Designing a minibinder against an Anaerofustis DUF5072 family protein

The target is a DUF5072 family protein from Anaerofustis.

Target sequence: MLKQLNYTDLISAIQKRIEENTGIRCYDMVPINAPSPFYYVEITGKRKSDTKTMFCETYNVMIHALSKASSSSVGIFDLINKLEEAMTEDIVLPEGFNLIMQTQISMNNLITEETKEKHAIFQYDFKISYGFKCK

Starting minibinder: MFMYILRNSKEGMTKEEFYEKFKDRVDPDSWPEYFDEDYYKEVLIDQLKLFIKNGKVIGLGIH

Computed backbone of the complex, before any changes:
């Protein structure tokens, strides 16, 4: 029986990378009193993506950036730039799991929320190997 | 809608108080009938998530 990566371990690895490299809090559940700016991360999908020799899963992850209320976009662009720079460094997974690919799929939607906080949305793919196929 | 609901929520708000306050923005048919875990339940209205612990809303998310 092959051990699969725990979803919580993947989320924690992403949160750690973002927080270490940006200095900005990344939530997987946004607390009621959370001040902007912050990031928010959610796994939105998983698909089998085996190679010829390896069992692999590709996880689709959505990351949200929320900046302070402002009439200017400077704050949200700062968050965007920080996240993009942070995610050039691969996440660290538990022993037994190898990151094959960490790729930004898109950065969509620059939205002004009703509160005047700015909101950007990213999608990332993480392809992860967790074992070799046997003959 | 996400940030509006977040900024107009209160710490310790019950799920019933949440529903009554935001019922014009949250589809009541998406409201979960039962919470038996300490972690979260999802309410997917315009991709809003509610995280409920001990009958109280502790956080929000986007799906």
């Amino acid at each position: 029986m092959l051990k699969q990566l725990n979803y919580t371990d993947l989320i924690s690895a992403i949160q750690k990378r973002i927080e270490e490299n940006t200095g900005i809090r990344c939530y997987d559940m946004v607390p009621i009193n959370a001040p902007s700016p912050f990031y928010y991360v959610e796994i939105t999908g998983k698909r089998k993506s085996d190679t010829k020799t390896m069992f692999c899963e590709t996880y689709n992850v959505m990351i949200h950036a929320l900046s302070k209320a402002s009439s200017s976009s400077v704050g949200i662009f700062d968050l965007i730039n920080k996240l993009e720079e942070a995610m050039t460094e691969d996440i660290v997974l538990p022993e037994g799991f190898n990151l094959i690919m960490q790729t930004q799929i898109s950065m969509n939607n620059l939205i002004t929320e009703e509160t005047k906080e700015k909101h950007a949305i990213f999608q990332y793919d993480f392809k992860i190997s967790y074992g070799f196929k046997c003959k | 809608m996400f940030m509006y609901i977040l900024r107009n929520s209160k710490e310790g708000m019950t799920k019933e108080e949440f529903y009554e306050k935001f019922k014009d923005r949250v589809d009541p048919d998406s409201w979960p009938e039962y919470f038996d875990e300490d972690y979260y339940k999802e309410v997917l209205i315009d991709q809003l998530k509610l995280f409920i612990k001990n009958g109280k809303v502790i956080g929000l998310g986007i799906h």

All structures and effects on binding here are computer predictions, not measurements.

Problem: What happens when the binder has glutamine in place of Phe2 and aspartate in place of Leu6?

Solution: The pair is predicted to diminish binding sharply. In the starting design, our first reference, both positions pack against target Val30, and Leu6 also meets target Ile32. The variant has no reliable pose, plausibly because polar side chains suit this greasy patch poorly.

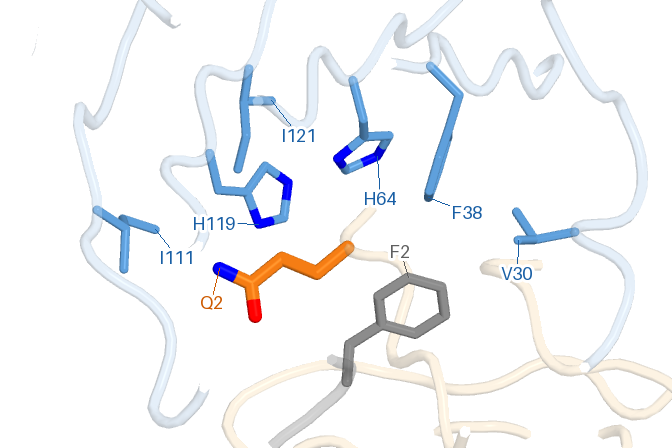
Glutamine in place of Phe2, overlaid on the reference pose near target Val30 and Phe38, with the old side chain gray, the new orange and target residues blue. These views use one predicted model apiece and draw its polar contacts as dashes; the discussion ignores those that don't recur across predictions.

Problem: How does the binder fare with phenylalanine in place of Glu11 and leucine in place of Gly59?

Solution: This variant is predicted to diminish binding greatly, and its placement is uncertain. Phenylalanine cannot make Glu11's hydrogen bond to target Asn33. Gly59 grazes the target from Met29 to Ile32, where leucine may not fit.

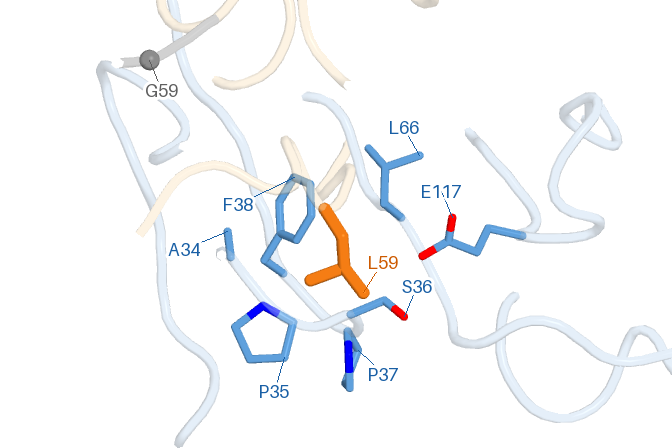
Leucine in place of Gly59, overlaid on the reference pose with target Ala34, Pro35 and Phe38.

Problem: What about phenylalanine in place of Met3, arginine in place of both Leu6 and His63, and tyrosine in place of Arg25?

Solution: Together they are predicted to diminish binding severely. In the reference, Met3 nestles against target Phe38, Leu66 and Glu113, Arg25 forms a salt bridge with target Glu114, and His63 hydrogen-bonds to target Glu42. No dependable pose emerges. Removing the bridge and putting a charge on Leu6's hydrophobic patch are both possible causes.

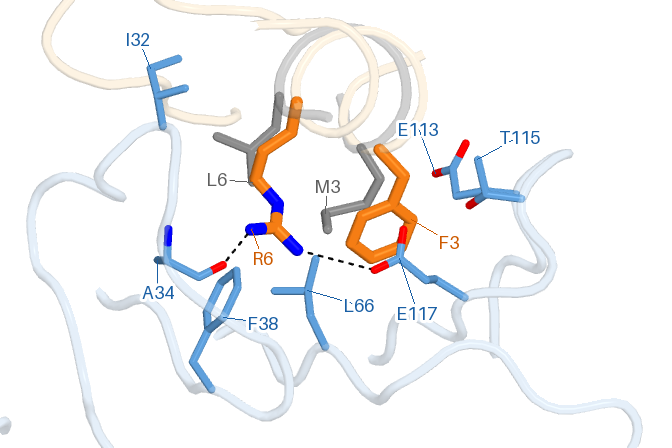
Phenylalanine in place of Met3 and arginine in place of Leu6, with target Ile32, Phe38 and Leu66.

Problem: What follows from proline in place of Arg7 and valine in place of Leu60?

Solution: The substitutions are predicted to diminish binding steeply, leaving the pose unresolved. Arg7 hydrogen-bonds to the backbone of target Ala34, rests on target Thr115 and pairs with target Glu117. Proline lacks that reach and charge and may distort the helix. Valine could in principle keep Leu60's backbone bond to target Val30.

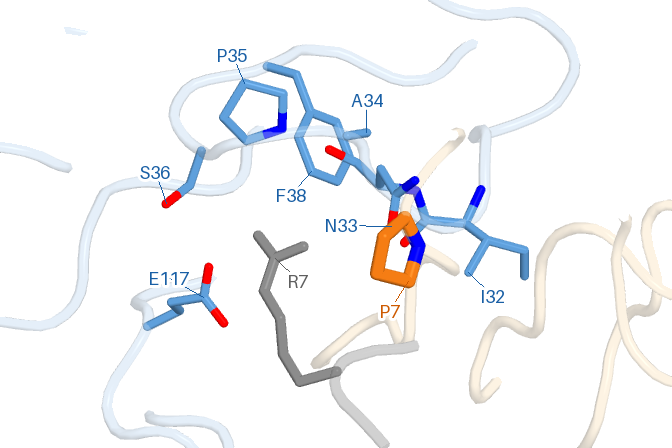
Proline in place of Arg7, overlaid on the reference pose with target Ala34 and Glu117.

Problem: What is the effect of alanine in place of Leu6 and valine in place of Ile58?

Solution: This pair is predicted to diminish binding. Leu6 covers target Val30 and Ile32, and Ile58 leans on target Met29. Both replacements are smaller and probably cover less hydrophobic surface, though the variant's pose is too uncertain to confirm it.

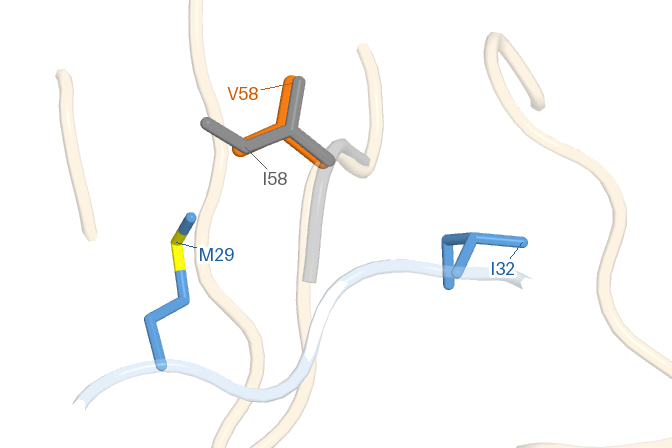
Valine in place of Ile58, with target Met29 and Ile32.

Problem: How do glutamate in place of Pro32 and tryptophan in place of Ile62 affect the binder?

Solution: They are predicted to boost binding, and this variant becomes the reference. Ile62 packs on target Tyr40 and His64 and hydrogen-bonds to Tyr40 through its backbone. Trp62 keeps all this and extends to target Leu66 and His119, although binder His63 loses its hydrogen bond to target Glu42. The broad ring plausibly fills more of the surface. Binder position 32 has no lasting target contact before or after, but an indirect contribution remains possible.

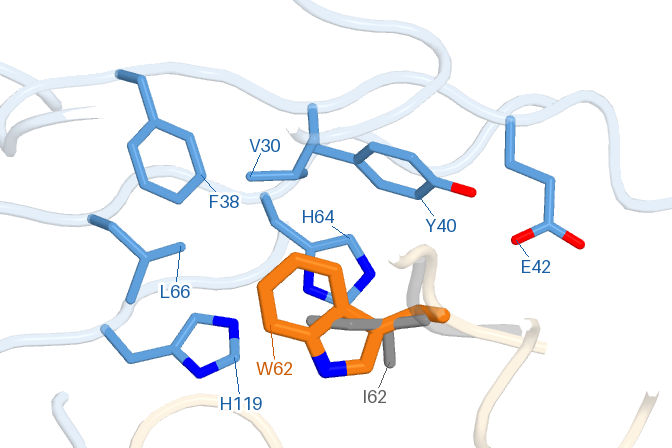
Tryptophan in place of Ile62, with target Tyr40, His64, Leu66 and His119.

Problem: What comes of tyrosine in place of Phe2 and lysine in place of Arg7?

Solution: The combination is predicted to diminish binding markedly, with no trustworthy pose. Phe2 now only brushes target Val30, while Arg7 still links target Ala34, Thr115 and Glu117. Lysine keeps the charge, but may be unable to span these partners without arginine's forked tip.

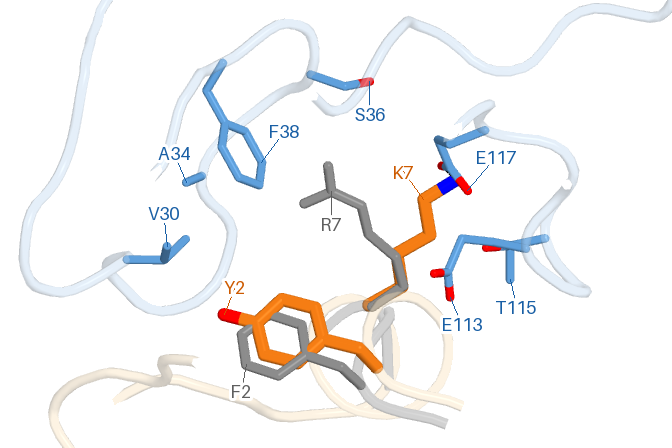
Lysine in place of Arg7 and tyrosine in place of Phe2, with target Val30, Ala34 and Glu117.

Problem: How does a variant with aspartate in place of Lys49 and leucine in place of Phe51 compare?

Solution: It is predicted to diminish binding greatly and cannot be placed reliably. Lys49 only skims target Tyr40 and Glu42 in this reference, but aspartate could be repelled by that glutamate. Leucine also offers target Met29 less surface than Phe51's ring.

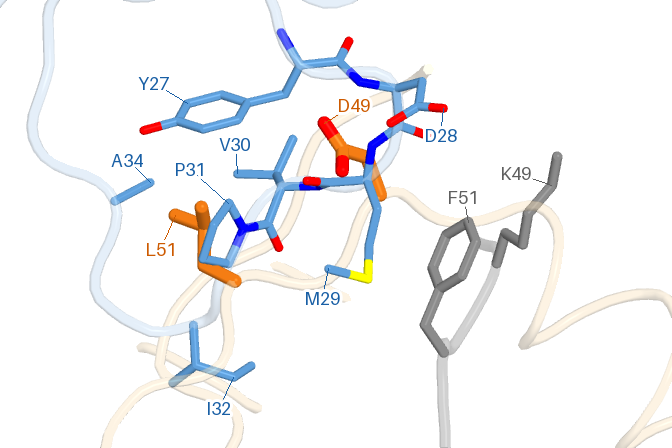
Leucine in place of Phe51 and aspartate in place of Lys49, overlaid on the reference pose with target Asp28 and Met29.

Problem: What happens with arginine in place of Tyr4 and isoleucine in place of Leu6?

Solution: These substitutions are predicted to diminish binding sharply, and the pose becomes unclear. Tyr4 lies against target Glu114, and arginine trades its ring for a flexible, charged chain. Isoleucine branches close to the backbone, which may suit the helix and target Val30 and Ile32 less well than leucine does.

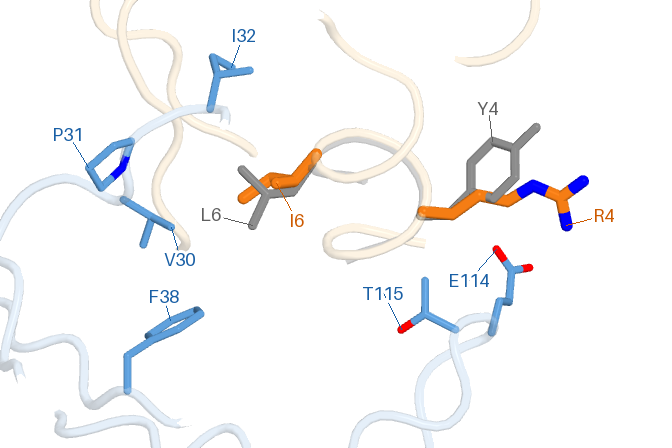
Isoleucine in place of Leu6 and arginine in place of Tyr4, with target Val30, Ile32 and Glu114.

Problem: What about tyrosine in place of Phe2, phenylalanine in place of Leu6, alanine in place of Ser9 and histidine in place of Glu11?

Solution: The set is predicted to boost binding and is carried forward as the reference. Tyr2 grazes target Glu113 instead of Val30. Phe6 keeps the packing on target Val30 but not Ile32, and Ala9 also eases away from Ile32. His11 now packs there, replacing Glu11's hydrogen bond to target Asn33.

Elsewhere, the backbone of binder Met1 gains hydrogen bonds to target Glu113 and His119, and that of Met3 bonds to Glu113, while binder Ile58 loses a backbone bond to target Ile32. A better anchored N-terminus may explain the gain, though no single substitution can take credit. Tyr2's presence here points to lysine as the likelier problem in their earlier pairing.

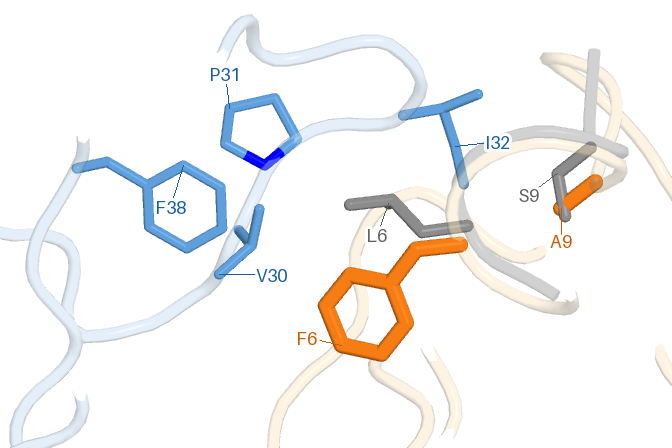
Phenylalanine in place of Leu6 and alanine in place of Ser9, with target Val30 and Ile32.

Problem: How does the binder respond to phenylalanine in place of Tyr4, leucine in place of Arg7, lysine in place of Arg25 and asparagine in place of Lys49?

Solution: This variant is predicted to diminish binding severely and has no settled pose. In the reference, Arg7, Arg25 and Lys49 form salt bridges with target Glu117, Glu114 and Glu42, respectively, and Tyr4 packs on Glu114. Two of those positive charges disappear, probably a poor match for this acidic surface.

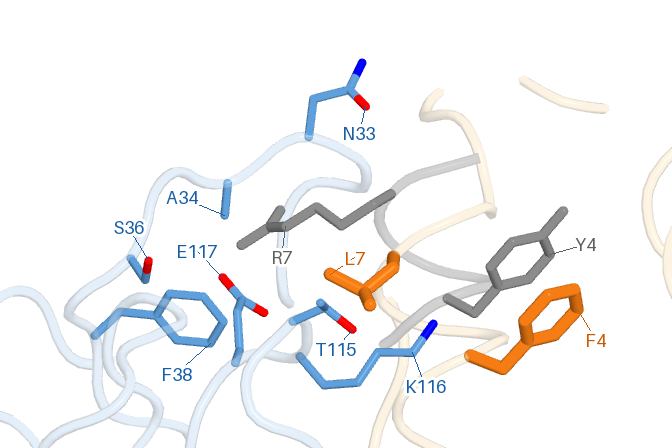
Leucine in place of Arg7 and phenylalanine in place of Tyr4, with target Ala34, Thr115 and Glu117.

Problem: What do phenylalanine in place of Tyr4 and alanine in place of Gly61 do?

Solution: They are predicted to diminish binding greatly, leaving the pose in doubt. Phenylalanine keeps the ring that meets target Glu114, and Gly61 only brushes target Tyr40. The added methyl might crowd the strand, but the contacts do not explain so large an effect.

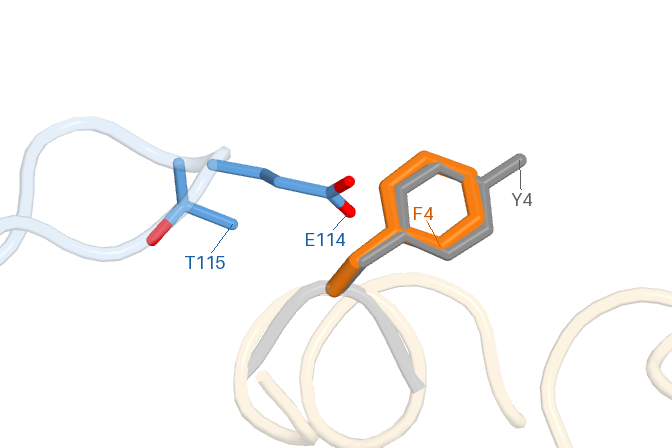
Phenylalanine in place of Tyr4, with target Glu114 and Thr115.

Problem: What results from phenylalanine in place of Met3, leucine in place of Ile58, alanine in place of Gly59 and tyrosine in place of Leu60?

Solution: The changes are predicted to diminish binding steeply, and no convincing pose forms. Binder residues 58 to 60 run along target Met29 to Ile32, with Leu60 bonding backbone to backbone with Val30. Extra bulk could pry this strand away. A rigid ring may also fit target Leu66 and Glu113 less well than flexible Met3.

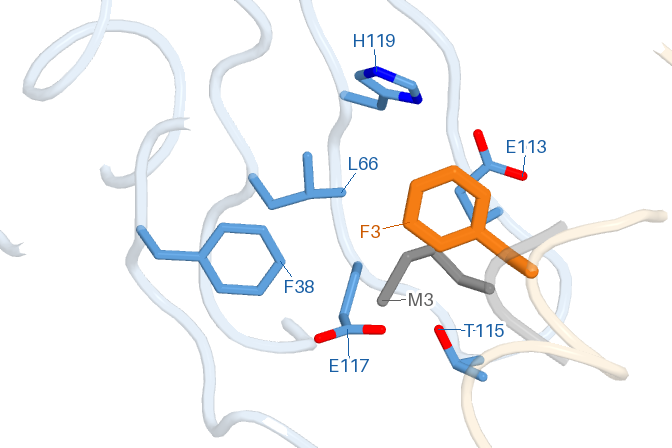
Phenylalanine in place of Met3, with target Leu66 and Glu113.

Problem: What if tryptophan stands in place of both Phe6 and Phe51?

Solution: The double substitution is predicted to diminish binding markedly. The phenylalanines pack on target Val30 and Met29, respectively. Tryptophan may be too large at either site, though without a reliable pose this remains a guess.

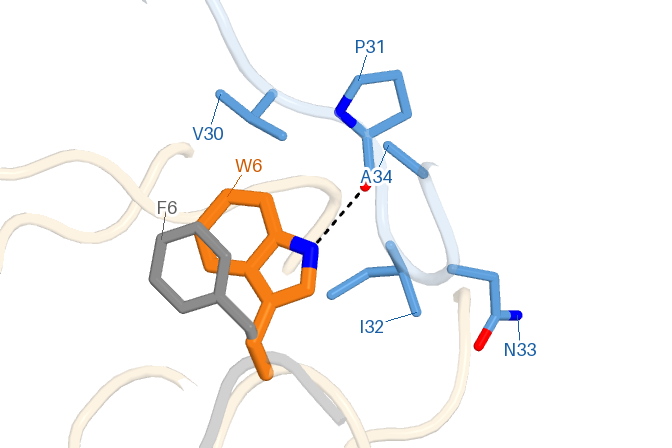
Tryptophan in place of Phe6, with target Val30, Pro31 and Ile32.

Problem: What is the outcome with histidine in place of Met3, asparagine in place of Arg25, valine in place of Gly59 and isoleucine in place of Trp62?

Solution: This set is predicted to diminish binding sharply, with an uncertain pose. Trp62 now spans target Phe38, Tyr40, His64, Leu66 and His119, more than isoleucine reached earlier. The variant also removes Arg25's charge, puts a polar ring by target Leu66 and adds bulk near target Val30. Any of these could contribute.

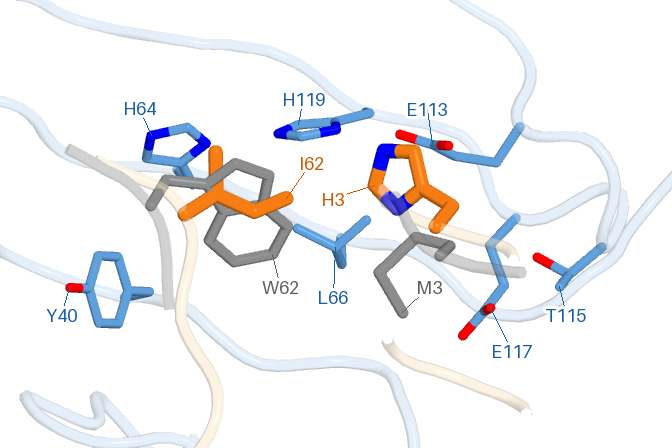
Isoleucine in place of Trp62 and histidine in place of Met3, overlaid on the reference pose with target Tyr40, Leu66 and Glu113.

Problem: How do lysine in place of Arg25 and tyrosine in place of Trp62 fare?

Solution: Although both are conservative, together they are predicted to diminish binding greatly, and the pose is unreliable. Lysine may reach target Glu114 less well, or tyrosine's smaller ring may leave part of the patch around target Tyr40 and Leu66 uncovered.

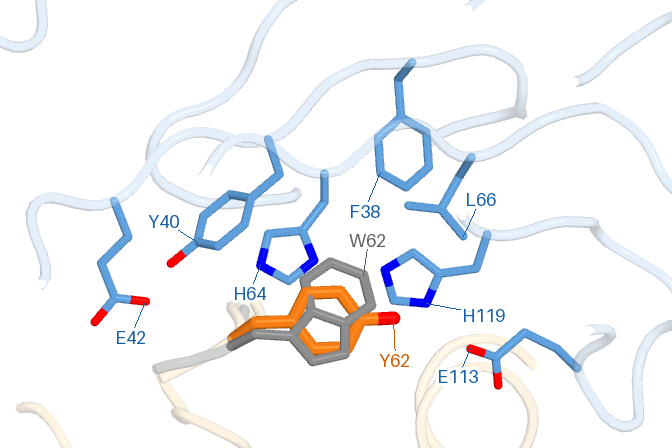
Tyrosine in place of Trp62, with target Phe38, Tyr40, His64 and Leu66.

Problem: What happens with glutamate in place of His11 and aspartate in place of Tyr39?

Solution: The pair is predicted to boost binding and becomes the reference. The restored Glu11 packs on target Ile32 as histidine does, and binder position 39 makes no stable target contact in either form. The contacts do not account for the gain.

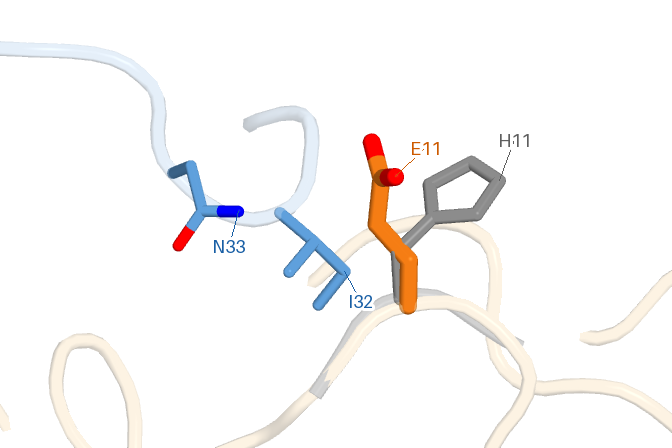
Glutamate in place of His11, with target Ile32 and Asn33.

This last variant is the best overall, with a confidently modelled interface and far stronger predicted binding than the start. It carries the new residues Tyr2, Phe6, Ala9, Glu32, Asp39 and Trp62.

Final sequence: MYMYIFRNAKEGMTKEEFYEKFKDRVDPDSWEEYFDEDDYKEVLIDQLKLFIKNGKVIGLGWH

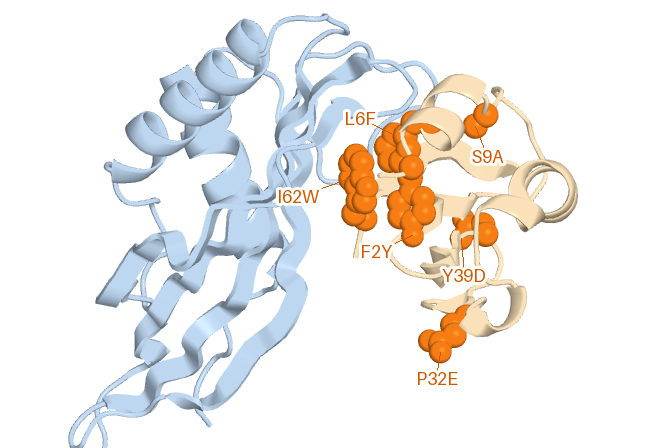
The final complex, with the target pale blue, the binder pale orange and side chains that differ from the start as orange spheres.

What does this target want? Since substitutions always come in groups, the lessons for individual positions are inferences. The predictions favor tryptophan at binder position 62, spread over target Phe38, Tyr40, His64, Leu66 and His119. They favor hydrophobic cover for the target loop from Met29 to Ile32, supplied by binder Phe6, Phe51, Ile58 and Leu60. Backbone hydrogen bonds from binder Met1, Met3, Leu60 and Trp62 help position the binder, while Met3's flexible side chain meets target Leu66 and Tyr4's ring meets target Glu114.

The predictions also favor long, positive side chains facing the target's glutamates: binder Arg7 for Glu117, Arg25 for Glu114 and Lys49 for Glu42. They weigh against exchanging those arginines even for lysine, enlarging binder Gly59 or Gly61, shrinking Trp62, or giving binder position 6 a charged, tiny, beta-branched or oversized side chain.